# Side-chain swaps in a minibinder for a response regulator

The target was a response regulator from Alphaproteobacteria.

Target sequence: MRTNGLCFRVLVVEDEPMIAMIVEDTIEMMGFQIVGPVAKLDDALDLAISGEFDCAVLDINIRGGNSYAVADLLLERGCPFLFTTGYSDWSMPKHLVGETRLTKPYSSSQLESELRRLCLSLRVNGKEAGRSQS

Starting binder sequence: MSKKLIRIFERLIRELKRELKKLGNHEAVYTFLSYIRGKRNIRKFIERFVRNVKRNIKKLSKKESKAYKRIYKLLKKMAKVSKKSKRRRR

Co-folded model of the target and the binder:
């Protein structure tokens, strides 16, 4: 069937509509699906708990606080993600400092590159494991 | 692109920047402008832009709605300038 044609679902947590539009445009151009976008921490937490998606793009500062609790939920679920951040974002907890970050302003090619890297990690970490065994 | 078309495009970029500042912070504005400058097909982006605005229309203030309307018009003008540039090269 298709091994490189997988349609990944990407959760987008971003409270700036202009940035959300850019992220959506990039994801759609890659042929992936968008979950969200959501702008509020409570909505992002709800989706992190019960939503269907394969990876995520998390803006650090969003409506209602920062997205670190969302990242913690994604780590518990084994869901890869990357952060996007501005210059004035809060200091990051030590356990999250190793996670990929894109600093605004970033290019669509930088975002595409990092999303592609996350897709490769999905193949290694389990989304592709059953397919590799068959 | 001709010197005339470049001047028109740059004027539209400046007008776009002014409207975007009403909607978002410095990083968001410059990320959007950088993205628009790099777009080869602004018309497809305009379709996505309209969809995204419609999704959020009920949450927008009057000021935000007016800014999005002006941005839409500017993007359409920029699409026409880009189309003229391509036709002159072909």

All structures were computed, and every outcome was a prediction drawn from their interfaces, not a measurement.

## E27G/R48Q

Predicted affinity fell sharply for E27G/R48Q, and the mutant could not be placed reliably on the target. In the starting binder, E27 on helix 2 had rested against target K104, while R48 on helix 3 formed salt bridges with target D25 and E28. Both swaps removed a charge that complemented the target.

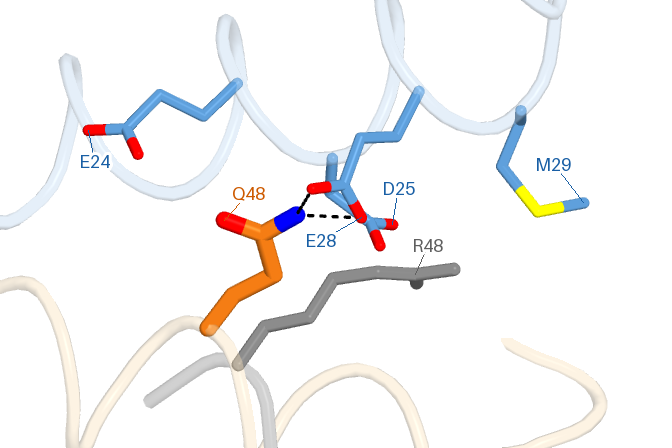
R48Q near target E24, D25, E28 and M29, with the old side chain gray, the new one orange and target residues blue. These views use one predicted model apiece and draw its polar contacts as dashes; the text counts only contacts that most of the models share.

## A28P/Y35R/R48Q/R55I

A28P/Y35R/R48Q/R55I also had far lower predicted affinity, with no dependable bound structure. Binder A28 had touched target E16 and I19, and binder Y35 had covered target I22 and hydrogen-bonded to D25. Proline may have distorted helix 2, while replacing both arginines removed partners for target E24, D25 and E28.

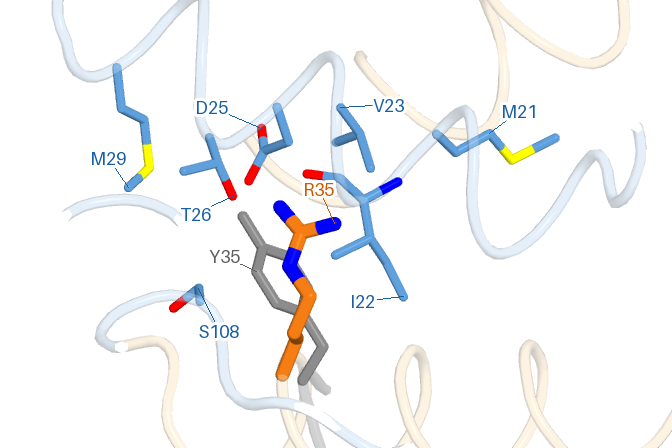
Y35R laid onto the earlier pose, near target I22, D25, T26 and S108.

## G24K/E27T

With G24K/E27T, predicted affinity was much lower and the binding mode uncertain. The binder's loop residue G24 had only grazed target E16 and M18. Lysine may have restricted that turn, or threonine may have suited target K104 less well than glutamate.

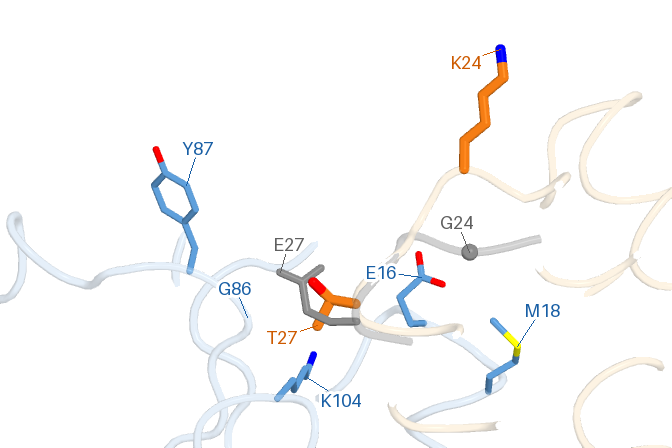
E27T and G24K near target E16, M18 and K104.

## E27D/N56Y

E27D/N56Y raised predicted affinity and became the current lead. The shorter D27 kept its negative charge beside target K104. On helix 3, N56 had made no consistent contact, whereas tyrosine reached target P17 and M21. That added nonpolar contact was a plausible source of the gain, although the swaps were not tested separately.

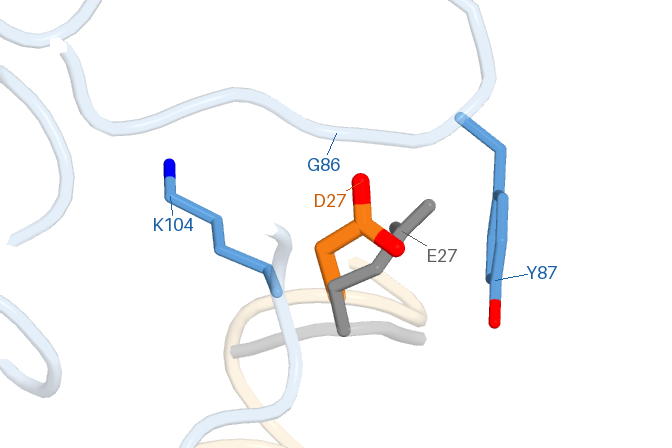
E27D beside target G86, Y87 and K104.

## Y30F/Y35S

Predicted affinity dropped far below the current lead's with Y30F/Y35S. On helix 2, F30 touched target P105 as tyrosine had. S35 hydrogen-bonded to target S108 but gave up tyrosine's contact with I22 and its bonds to D25 and T26. The small polar side chain probably left I22 poorly covered.

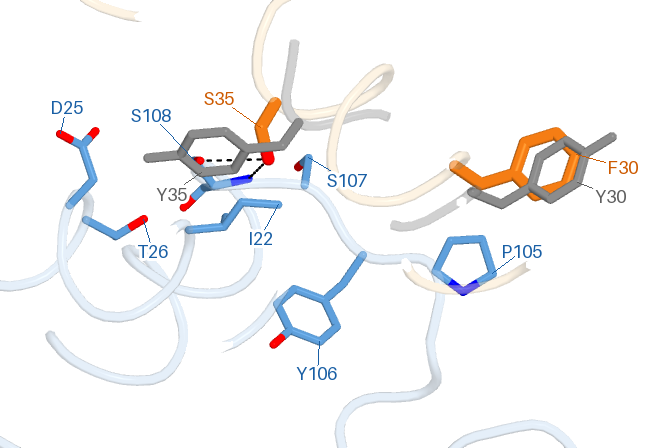
Y35S and Y30F near target I22, D25, P105 and S108.

## L23I/F32Q

L23I/F32Q showed much lower predicted affinity and no trustworthy docking position. Binder L23, on helix 1, had touched target M18, and F32, on helix 2, had lain across target M18 and I22. Polar glutamine was probably a poor match for these hydrophobic side chains, though isoleucine's different branching may also have mattered.

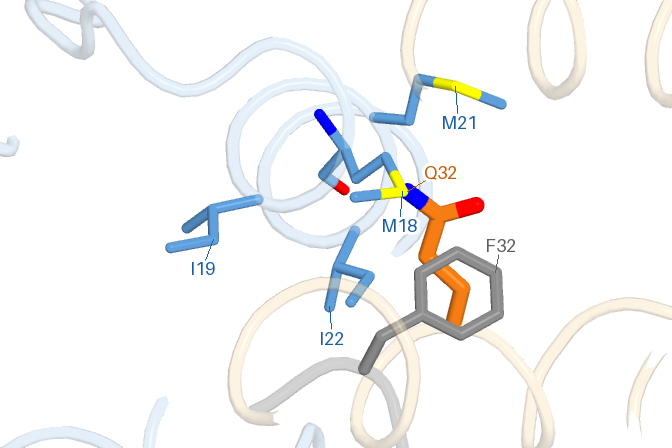
F32Q beside target M18, I19, M21 and I22.

## D27E/R48Q

For D27E/R48Q, predicted affinity was lower. Binder E27 still met target K104, but neutral Q48 only brushed target D25 and E28, where arginine had formed salt bridges. Binder R51 also lost its bridge to target E28. Weaker charge pairing along helix 3 was a likely explanation.

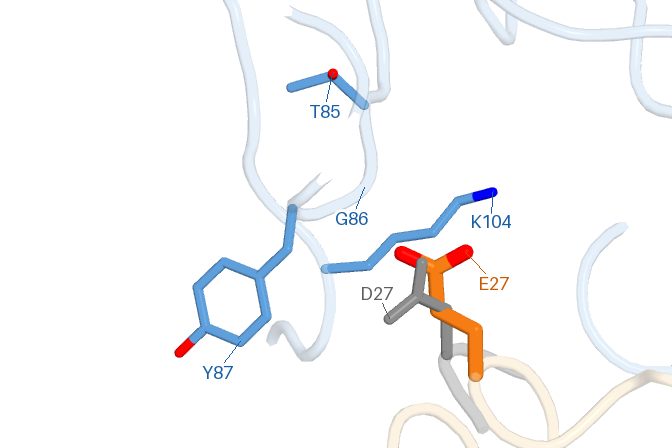
D27E near target T85, G86, Y87 and K104.

## L20Y/L23I/F32R/K39R

L20Y/L23I/F32R/K39R greatly lowered predicted affinity, leaving the complex poorly defined. Binder L20, L23 and F32 had all touched target M18, and the loop residue K39 had paired with target D25. K39R conserved that charge, but F32R put a charge against a hydrophobic patch, a plausible liability.

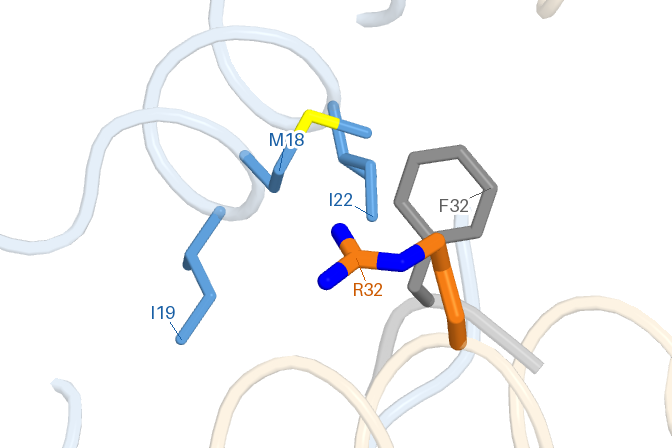
F32R beside target M18, I19 and I22.

## S34Y/F45M/R51S/Y56K

The mutant S34Y/F45M/R51S/Y56K had far lower predicted affinity and no convincing bound arrangement. Binder S34 had hydrogen-bonded to the backbone of target Y106. On helix 3, F45 had leaned on target D25, R51 had paired with target E28, and Y56 had covered target P17 and M21. With polar and aromatic contacts altered together, no single cause stood out.

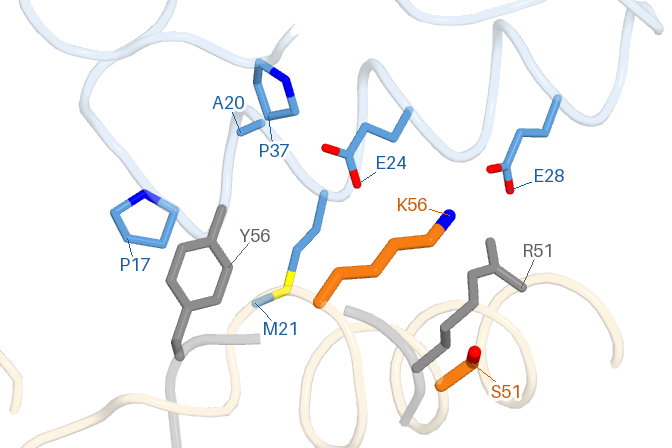
Y56K and R51S laid onto the earlier pose, near target P17, M21, E24 and E28.

## L20F/R55N

Predicted affinity declined with L20F/R55N. Binder F20 kept leucine's contact with target M18, but the shorter, neutral N55 lost arginine's salt bridge to target E24. The bonds from binder R51 to target E28 and binder N52 to target E24 also disappeared, suggesting a looser hold on this acidic stretch.

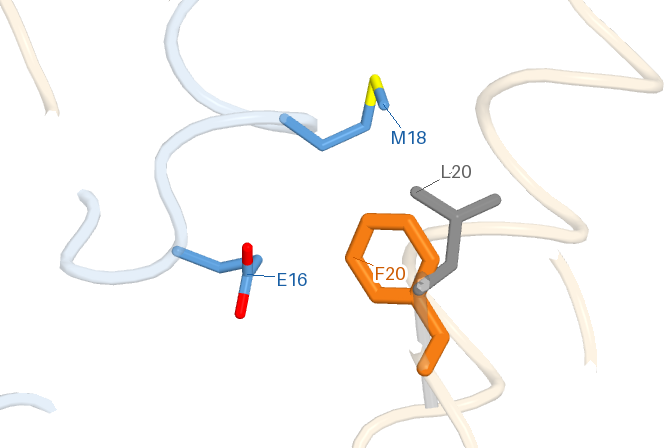
L20F near target E16 and M18, with the old binder laid onto the new pose.

## S34K/Y35V

S34K/Y35V had higher predicted affinity and took over as the current lead. Binder S34 had bonded to the backbone of target Y106, whereas lysine bonded to that of P105 and stretched along P105, Y106 and S107. Binder V35 lost tyrosine's hydrogen bonds but, unlike serine, stayed against target I22. Broader loop contact with retained hydrophobic cover may have explained the gain.

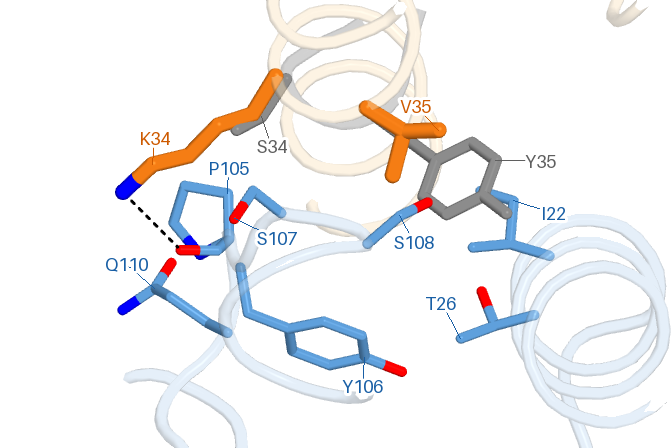
Y35V and S34K near target I22, P105, Y106, S107 and Q110.

## D27N/Y68R

D27N/Y68R sent predicted affinity steeply lower, and the binder's placement became unreliable. D27N removed the negative charge beside target K104. On helix 4, Y68 had nestled against target P17, M18 and M21 and bonded to the M18 backbone. Arginine probably fitted that nonpolar site poorly, but either swap could have contributed.

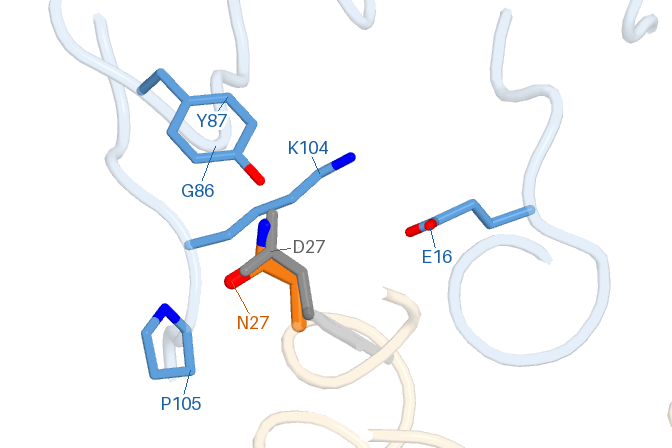
D27N near target E16, Y87, K104 and P105.

## F49Y/V53L

Predicted affinity was lower for F49Y/V53L. On helix 3, L53 touched target M21 as valine had. Y49 gained a hydrogen bond to the backbone of target M18 but lost phenylalanine's contact with I22, while binder Y68 lost its own bond to that backbone. The new hydroxyl may simply have displaced an existing partner.

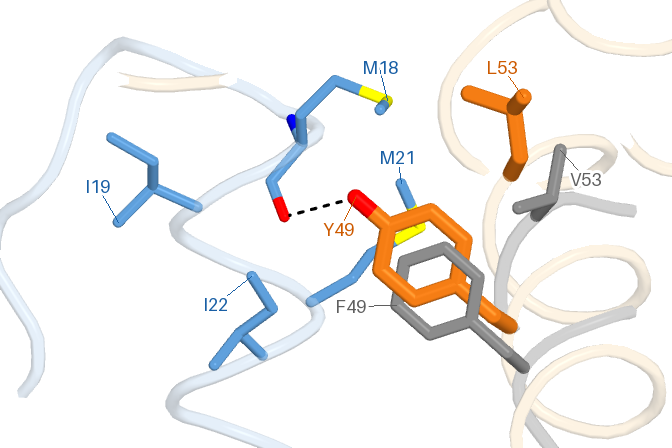
F49Y and V53L beside target M18, I19, M21 and I22.

## H26Y/A28G/F49L/N52K

H26Y/A28G/F49L/N52K improved predicted affinity and became the current lead. Binder N52 had touched target M21. Lysine kept that contact, extended along target E24 and D25, and formed salt bridges with E24 and E28, a plausible advantage on this acidic helix.

Binder G28 traded alanine's contacts with target M18 and I19 for a backbone hydrogen bond to E16. The smaller L49 kept target M21 but released M18 and I22, and binder Y26 only skimmed target E16. The gain could not be assigned to any one swap.

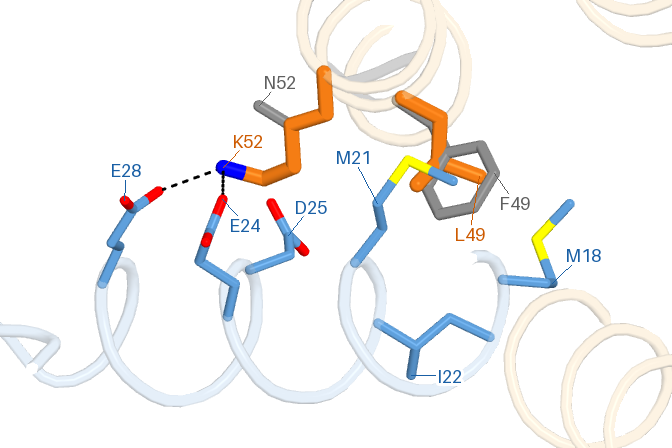
N52K and F49L near target M21, I22, E24, D25 and E28.

## T31V/K39L

T31V/K39L left predicted affinity about the same, and the current lead was kept. Binder T31 had touched target P105 and Y106. The nonpolar valine kept P105 and reached I19, I22 and K104, while binder L39 lost lysine's salt bridge to target D25. The effects may have cancelled, or both may have been small.

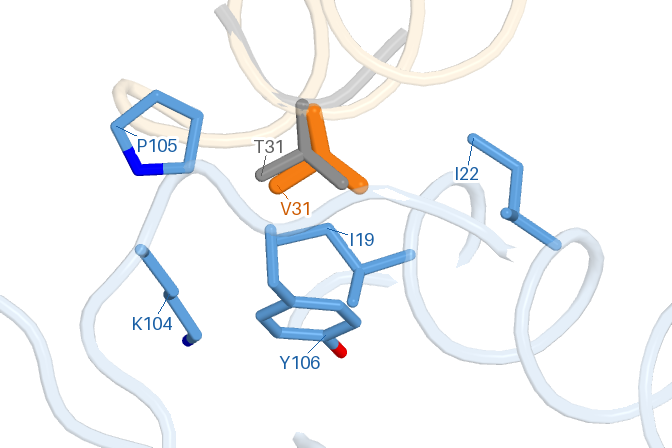
T31V among target I19, I22, K104, P105 and Y106.

## F45D/L49D/L60N/E64R

Predicted affinity was far lower for F45D/L49D/L60N/E64R, which yielded no credible complex. Binder F45, L49 and L60 had touched target D25, M21 and P17, respectively, and binder E64 had paired with target R63. The swaps probably set like charges against D25 and R63 and left polar groups facing nonpolar surface.

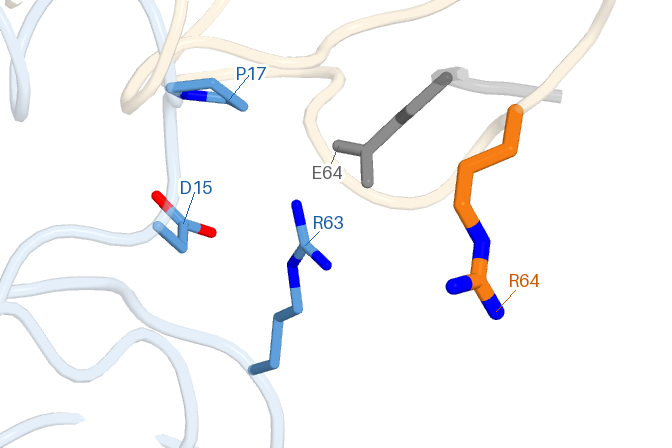
E64R laid onto the earlier pose, near target D15, P17 and R63.

## I36V/Y68F

With I36V/Y68F, predicted affinity was essentially unchanged, so the current lead stood. Binder position 36 made no lasting target contact with either residue. Binder F68 lost the hydrogen bond to the backbone of target M18 but still touched P17, M18 and M21, suggesting that the ring mattered more than its hydroxyl.

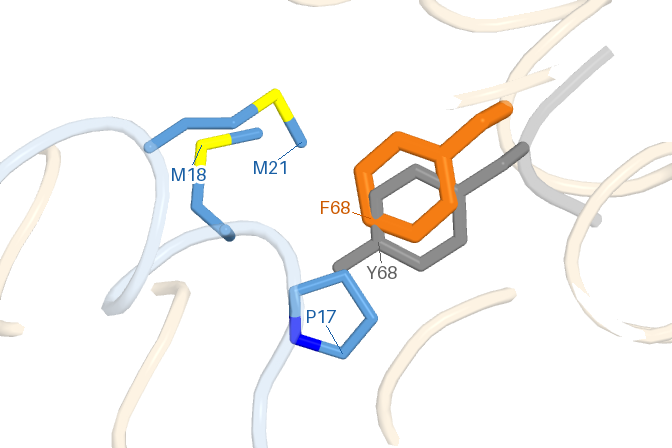
Y68F against target P17, M18 and M21.

## What the predictions favored

The best design carried E27D/N56Y, S34K/Y35V and H26Y/A28G/F49L/N52K. Its interface was modelled with confidence, and its predicted affinity was far higher than the starting binder's.

Final binder sequence: MSKKLIRIFERLIRELKRELKKLGNYDGVYTFLKVIRGKRNIRKFIERLVRKVKRYIKKLSKKESKAYKRIYKLLKKMAKVSKKSKRRRR

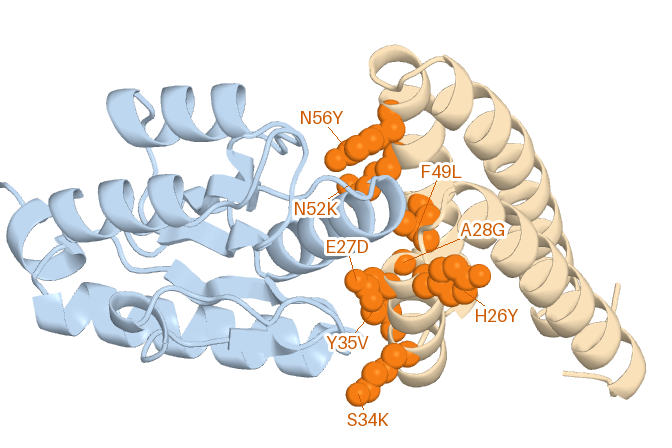
The whole final complex, with the target pale blue, the binder pale orange and side chains that differ from the start as orange spheres.

The predictions favored nonpolar cover over target P17, M18, M21 and I22. The binder supplied it through aromatic rings at 32, 56 and 68 and aliphatic side chains at 20, 35, 49, 53 and 60. They also favored long, positive side chains, notably binder R48 and K52, facing target E24, D25 and E28. Along the target's K104–S107 loop, the preferred binder had an acid at 27, threonine or valine at 31 and lysine at 34, while its E64 paired with target R63.

Because swaps always came in groups, these preferences remained inferences. The changes to avoid appeared to be charged or small polar residues on the hydrophobic patch, loss of the binder's acid at 27 or arginine at 48, and like charges facing target D25 or R63.